Student: Which surface does this 64-residue minibinder cover on its target, a TetR-family bacterial regulatory protein from Planctomycetota?

The target sequence, possibly one domain of the protein: MTIPFPTPTQLDDAPRPGESRKQREIRLREAQILAVARDQILEGGYLGLNMDRIAAQIEYSKGTIYQHFRNKEEILLALVNDALDTRQRMFKVAAAIQAPDRVRLATLGAAAEAFVEHFPYHFKVEQIVRAASIWEKTSPERRELMQSCEKLCMSTVVEVVHHGVATGDLSLPEGVRPEEIVFGLWSIYLGSQIITHSSDTLGEIGIDNPIRSLRTNQHRMLDGYGWRPLSSDYDYSAHMDRVKAEMFRHDQFAT

The starting binder: SEQDELDDAAEQLYKRMIRDARRKARNSDDEEEADTARYLAKFATVILKSSREALAASRARRAQ

Structure prediction before any mutation:
Amino acid sequence: MTIPFPTPTQLDDAPRPGESRKQREIRLREAQILAVARDQILEGGYLGLNMDRIAAQIEYSKGTIYQHFRNKEEILLALVNDALDTRQRMFKVAAAIQAPDRVRLATLGAAAEAFVEHFPYHFKVEQIVRAASIWEKTSPERRELMQSCEKLCMSTVVEVVHHGVATGDLSLPEGVRPEEIVFGLWSIYLGSQIITHSSDTLGEIGIDNPIRSLRTNQHRMLDGYGWRPLSSDYDYSAHMDRVKAEMFRHDQFAT
Amino acid sequence: SEQDELDDAAEQLYKRMIRDARRKARNSDDEEEADTARYLAKFATVILKSSREALAASRARRAQ
């Protein structure tokens, strides 16, 4: 016979998480701050971000907000680090596809497109951080985390190129490093995304489908390196469309 | 074979990634975190399907 009635501990058999409550409370508060910050950035960009308005909206003191984030530039870096972590996780998934390495690159391309389409807030914050001179106003720790996450994304793509060379599907021209191919792919991707999101007049110059143009340019560059299978032998755009189409089918999981 | 072992290990990686992402989606109190985890689980599922299809096609070509 263990414990006679009544005892509160016998009624506490309800499921309880084993996680640290203090750590969860801190993370949830930061998530609330970041959610409001995302809305302010969508509404008014960098200039629309205001720590006092965040505090007022979530009904915390100004001092509480400043305990989490020293200034609004720290909030921006936290948002971009969330974005980079998400992108890195998507890239690791894409790169693990069991397929020829150039198909792995196309799958990474599909992941990059899907990231912008499903997480447009993350993409916007990344562009603000790249354009703003905020580094001197942020902690070295948060800057280092951002740099580490970017390196992980880039190294994932670079490894696919290295493996393509190792398998013989790609023979690098003299003086070309795998990193230069990845920089080319990234430059085309980033430039296309920036132009597409900052211009309403692409149709006037004959660019009706910027995503198709982006893909065409990347895969012509890869054809130019002679990376097999060439796009004449494999439809990379159809592969990317199939991957993305499956990602937009939400009807099986939600009502 | 060594290739068969690599293929099996890759499939187990996908299954683990899907399982972990679904668990995080169910257990998260943060809606953005839960949405991200659901999206990652779906993405891993799509990639697993594509991997199985590509492997089957590759084996069919080698058998010709």

Tutor: It covers a mostly helical surface that includes the target's Met90, Val93, Phe119, Val243 and Met247, along with a loop carrying Ile97 and Gln98. The binder's second helix lies across this surface, with its first helix alongside. Every structure and binding effect we discuss is a computational prediction, not a measurement. Each mutant carries a swap in the binder and is compared with the template, meaning the best design so far.

Student: What happens with Lys42Tyr, in the second helix?

Tutor: It scores far below the template. The lysine rests against the target's Met247, whereas the tyrosine mutant has no reliably predicted pose. A rigid ring may fit poorly where a flexible chain lies, but that is an inference.

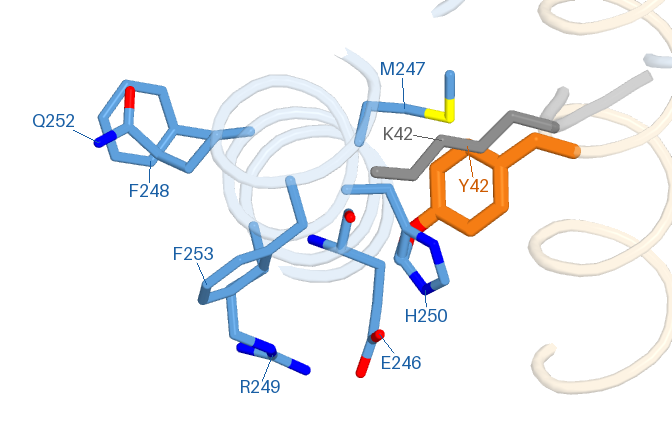
Lys42Tyr, with the old side chain in gray, the new one in orange and target residues, including Glu246, Met247 and Arg249, in blue. The close-ups each come from a single predicted structure, whose polar contacts are dashed; only those that persist from model to model count as bonds in the text.

Student: How about reversing a charge with Glu33Lys?

Tutor: Predicted binding is about the same, so the template stays. Glu33, early in the second helix, has no steady partner on the target. The lysine comes near the target's Arg38, but the two positive charges bring no evident penalty.

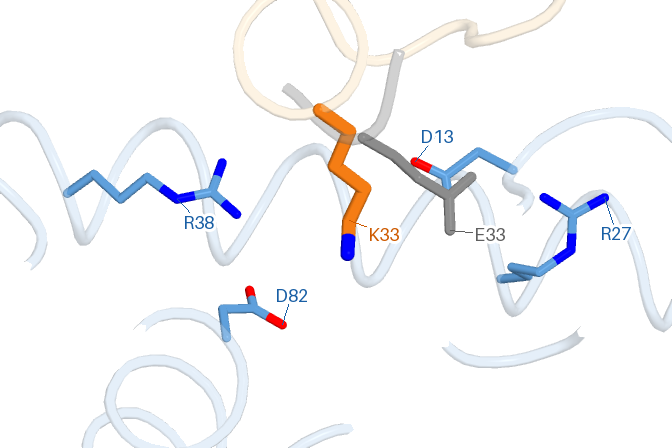
Glu33Lys, with the target's Asp13, Arg27, Arg38 and Asp82.

Student: And Glu33Asp, which keeps the charge?

Tutor: That swap is computed to be unfavorable. Neither side chain holds a steady contact, so the contacts don't explain it. Aspartate generally suits helices less well than glutamate or lysine, which could account for both results here.

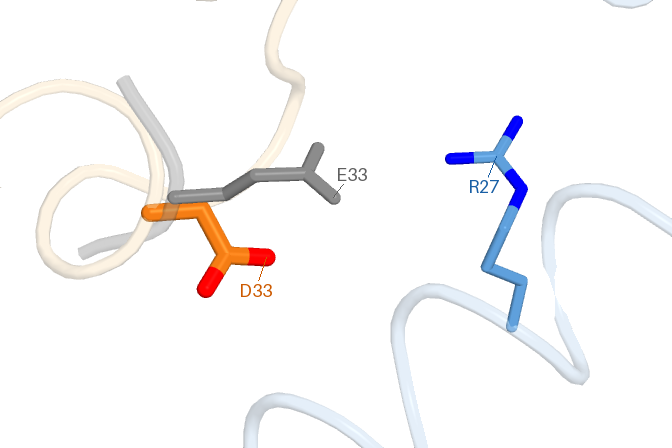
Glu33Asp, shown with the target's Arg27.

Student: What does Tyr39Ser do, further along that helix?

Tutor: The modelled interaction gets much weaker. The tyrosine nestles among the target's Met90, His118, Phe119 and Met247, and with serine the binder cannot be placed with confidence. Methionines and aromatic rings make good neighbors for another ring, and a small polar side chain probably leaves that space unfilled.

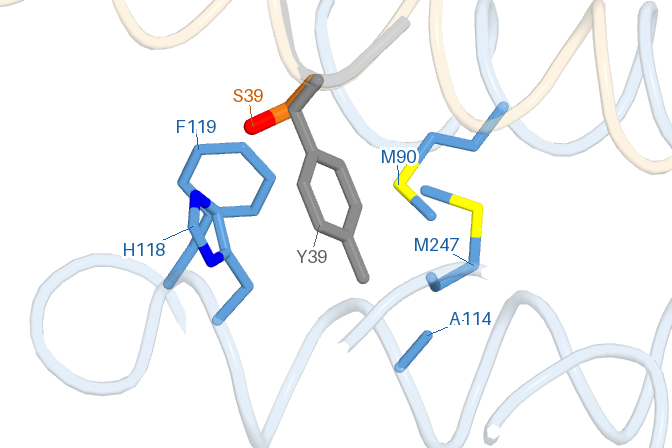
Tyr39Ser laid onto the template's pose, with the target's Met90, His118, Phe119 and Met247.

Student: How does Ser51Asp fare?

Tutor: It is a poorer predicted binder. Ser51, late in the second helix, touches the target's Gln98 and hydrogen-bonds to its backbone. The mutant's placement is uncertain, but a larger, charged group that cannot donate a hydrogen bond may sit badly so close to the loop.

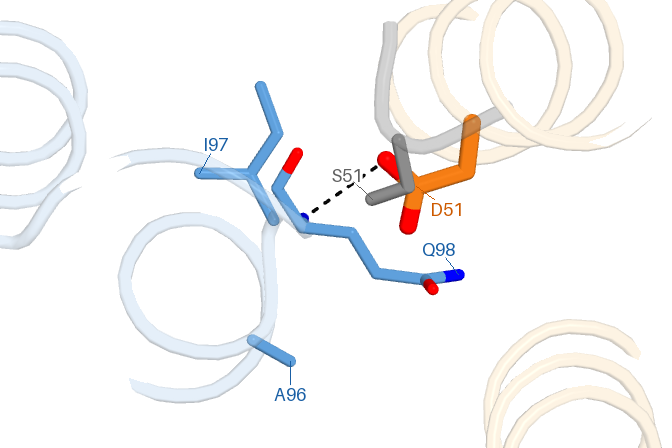
Ser51Asp beside the target's Ala96, Ile97 and Gln98.

Student: Over in the first helix, what about Tyr14Glu?

Tutor: It is predicted to impair binding. The tyrosine lies against the target's Ala96 and hydrogen-bonds to the backbone of Ala96 and Gln98. No dependable pose emerges with glutamate, which presumably cannot replace the combination of a flat ring and a hydroxyl at its tip.

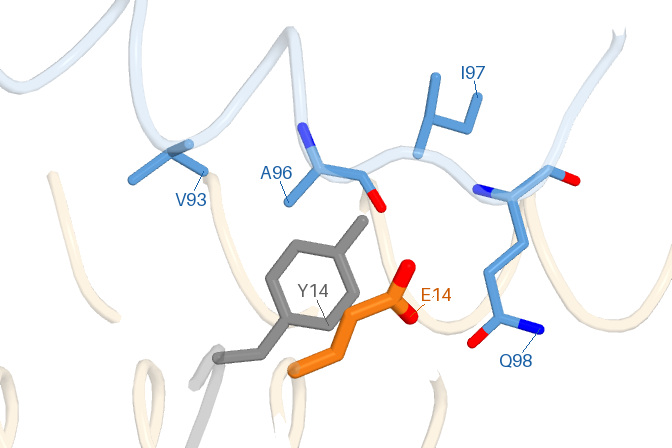
Tyr14Glu, with the target's Val93, Ala96, Ile97 and Gln98.

Student: Back in the second helix, where does Val46Lys rank?

Tutor: It scores far below the template. The valine sits against the target's Val243, Glu246 and Met247, while the lysine mutant has no clear binding position. A nearby glutamate might seem a good partner for lysine, but a long, charged chain probably fits badly beside the two nonpolar residues.

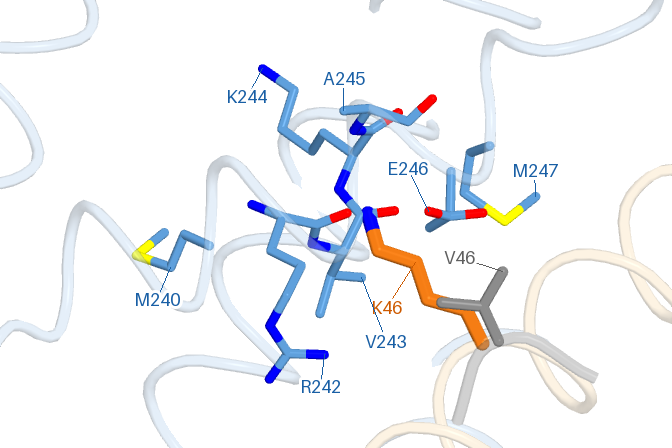
Val46Lys laid onto the template's pose, with target residues including Val243, Glu246 and Met247.

Student: And Ala10Leu, in the first helix?

Tutor: The modelled interaction gets weaker. The alanine's methyl group meets the target's Gln98, while leucine leaves the binding arrangement unresolved. There may be too little room for a bigger side chain. The starting design remains the template.

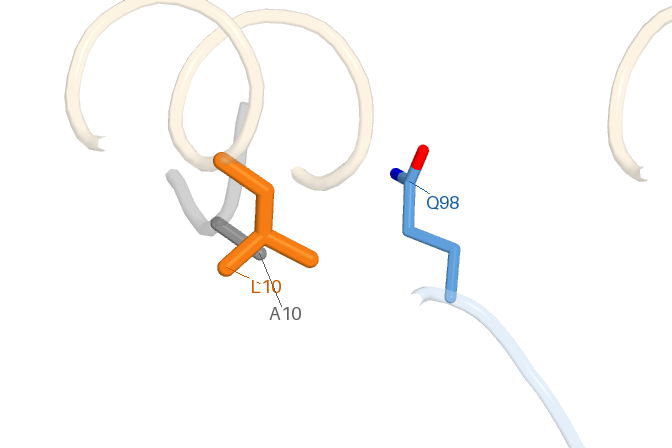
Ala10Leu and the target's Gln98.

Student: What comes of Ala21Phe, also in the first helix?

Tutor: The modelled interaction gets much stronger, and this mutant becomes the template. Alanine makes no lasting contact, but phenylalanine reaches the target's Val93, plausibly burying more nonpolar surface. Elsewhere, the binder's Tyr14 gains a hydrogen bond to that valine's backbone, and its Asp29 and Glu33 gain salt bridges to the target's Arg27 and Arg16, respectively. The binder's Asp35 loses its hydrogen bond to the target's His118. Part of the benefit may therefore come from the whole binder settling differently.

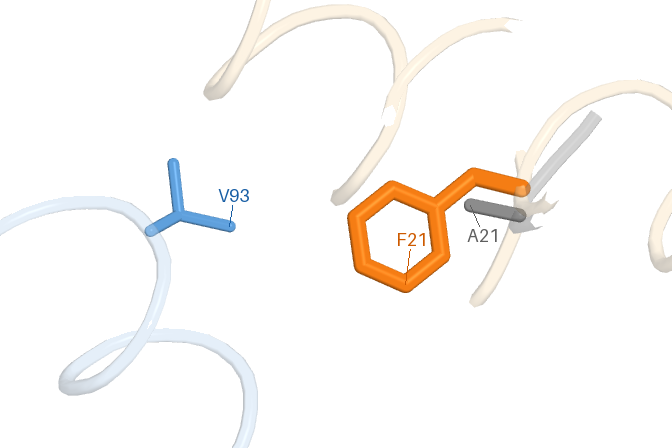
Ala21Phe and the target's Val93.

Student: With Phe21 in place, what does Ile47Glu do?

Tutor: It is computed to be highly unfavorable. From the second helix, the isoleucine fits among the target's Val93, Ile97 and Val243. The glutamate mutant has no trustworthy pose, likely because a charge would have to give up water for neighbors that offer it nothing in return.

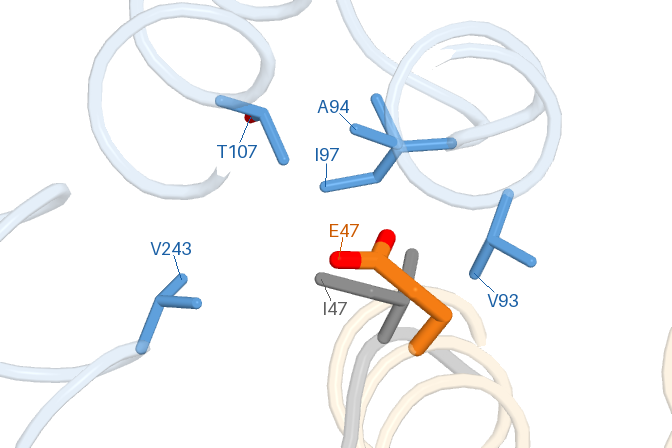
Ile47Glu laid onto the template's pose, with target residues including Val93, Ile97 and Val243.

Student: What about Leu13Phe, in the first helix?

Tutor: It is predicted to improve binding, so Phe13 joins Phe21 in the template. Leucine only grazes the target's Ala96, whereas phenylalanine lies against both Ala96 and Lys92. The broad ring probably covers more of that helix, where even a lysine offers a nonpolar stem. The binder's Ser51 also comes to rest on the target's Ile97.

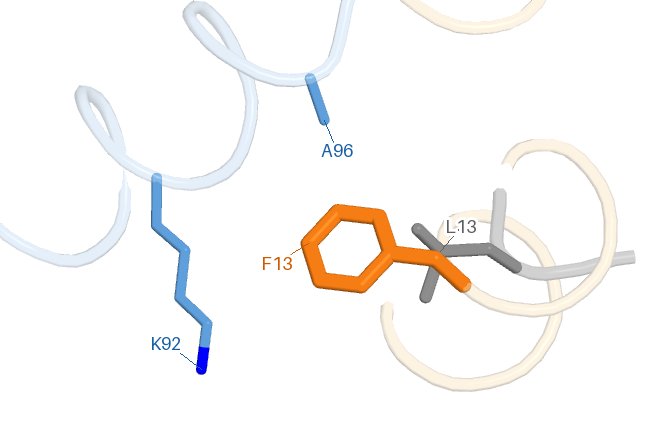
Leu13Phe, with the target's Lys92 and Ala96.

Student: How does Ala54Asn compare?

Tutor: It scores about level with the template and is not kept. Toward the end of the second helix, alanine just brushes the target's Gln98 and Ala99. Asparagine makes fuller contact with Ala99, but an added contact need not bring a predicted gain.

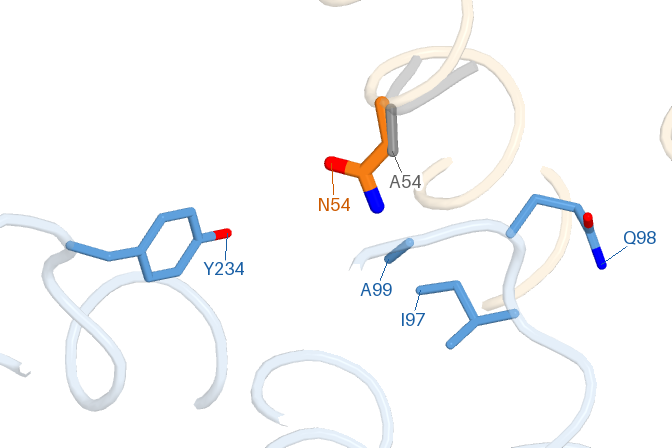
Ala54Asn, with the target's Ile97, Gln98, Ala99 and Tyr234.

Student: Returning to position 47, what happens with Ile47Ala?

Tutor: The mutant is a far poorer predicted binder. In place of isoleucine's contacts with the target's Val93, Ile97 and Val243, there is no convincing bound arrangement. Alanine adds no charge, so taken with the glutamate result, this suggests the site needs bulk as well as nonpolar character.

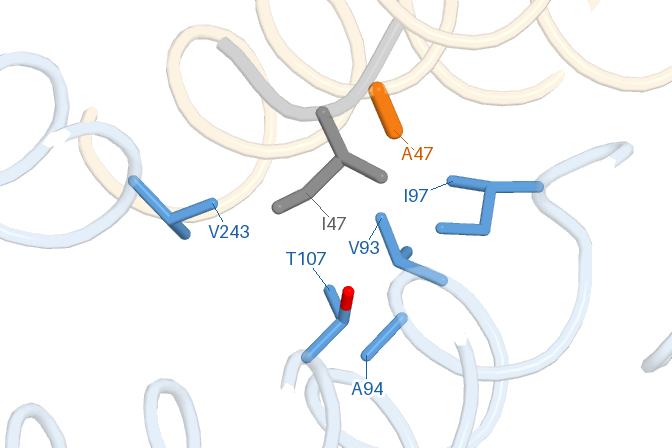
Ile47Ala, with target residues including Val93, Ile97 and Val243.

Student: And Leu55Val, late in the second helix?

Tutor: That one scores above the template and is carried forward. Leucine hardly meets the target's Gln98, while valine settles against it. The binder's Ile47 also gains contact with the target's Thr107. The shorter side chain may let the helix seat more closely.

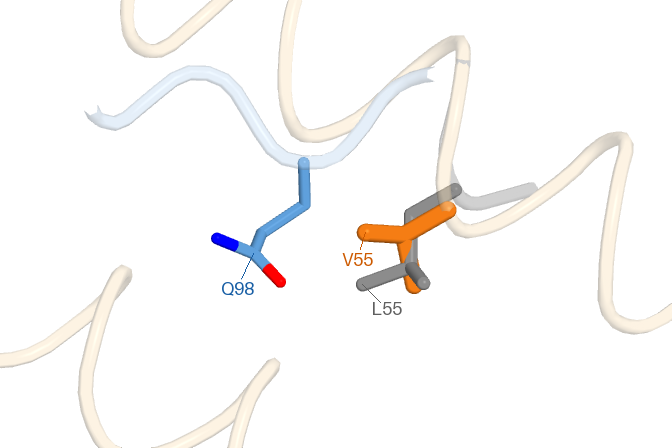
Leu55Val beside the target's Gln98.

Student: What is the effect of Phe43Trp, in the middle of that helix?

Tutor: The modelled interaction is essentially unchanged, and the template keeps Phe43. Both rings touch the target's Met90, Val93, Ala111 and Met247. Tryptophan loses the target's Ala94, reaches Ala110 and Val243, and hydrogen-bonds to the backbone of Met90. The pocket seems to accept either ring.

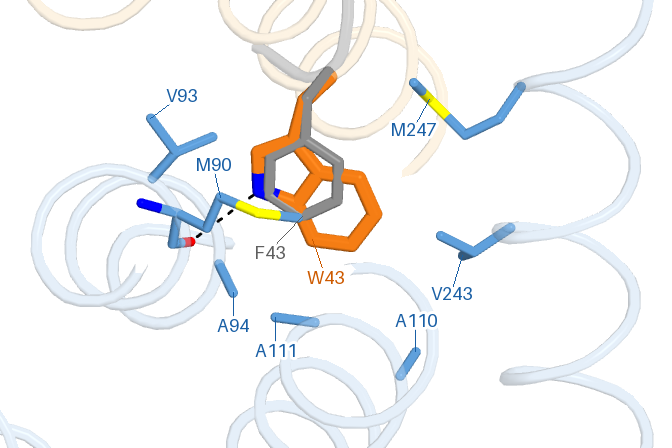
Phe43Trp among target residues including Met90, Val93, Ala111, Val243 and Met247.

Student: How about Ser51Thr?

Tutor: It is predicted to impair binding severely. Threonine keeps serine's hydrogen bond to the backbone of the target's Gln98, but leans on Gln98 where serine, in this template, leans on Ile97. The binder's Ile47, Ala54 and Val55 lose their respective contacts with the target's Thr107, Ala99 and Gln98. Further away, the binder's Met17 and Leu40 pick up the target's Val93 and Met90, and its Glu32 gains a hydrogen bond to the target's Tyr121. The extra methyl group may pry this end of the helix off the loop, at a cost those gains don't repay.

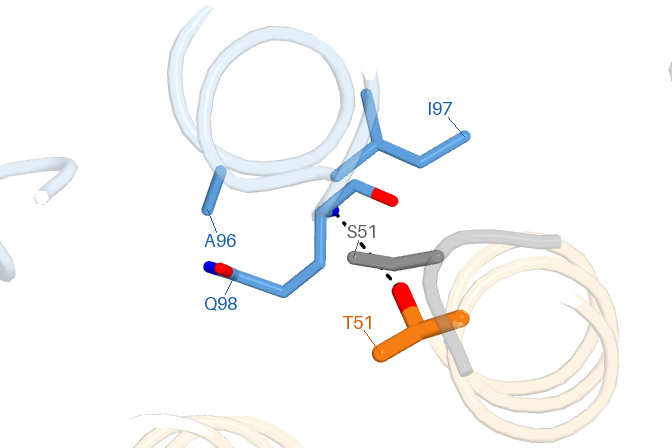
Ser51Thr, with the target's Ala96, Ile97 and Gln98.

Student: Which design ranks highest overall?

Tutor: The one with Leu13Phe + Ala21Phe + Leu55Val, which scores far above the start and has a confidently predicted interface.

Its sequence: SEQDELDDAAEQFYKRMIRDFRRKARNSDDEEEADTARYLAKFATVILKSSREAVAASRARRAQ

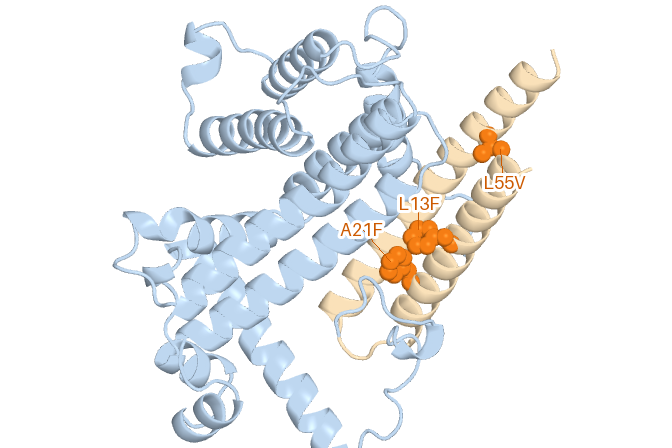
The whole final complex, with the target in pale blue, the binder in pale orange and the side chains of Leu13Phe + Ala21Phe + Leu55Val as orange spheres.

Student: So what does this target want from a binder?

Tutor: The predictions favor a largely nonpolar face on the binder's second helix: Tyr39 against the target's Met90 and Phe119, phenylalanine or tryptophan at 43, valine at 46, and a bulky Ile47 against the target's Val93, Ile97 and Val243. On the first helix, they favor rings at 13, 14 and 21, facing the target from Lys92 to Ala96, although Phe21 is not among the final design's steady contacts. Near the target's Gln98, they prefer the binder's compact Ala10, Ser51 and Val55.

They argue against adding charge at binder positions 14, 46, 47 or 51, shrinking 39 or 47, and placing tyrosine at 42 or aspartate at 33. Beside the target's loop, they warn against extra bulk at 10 and especially at 51, where even one methyl group is computed to be very costly.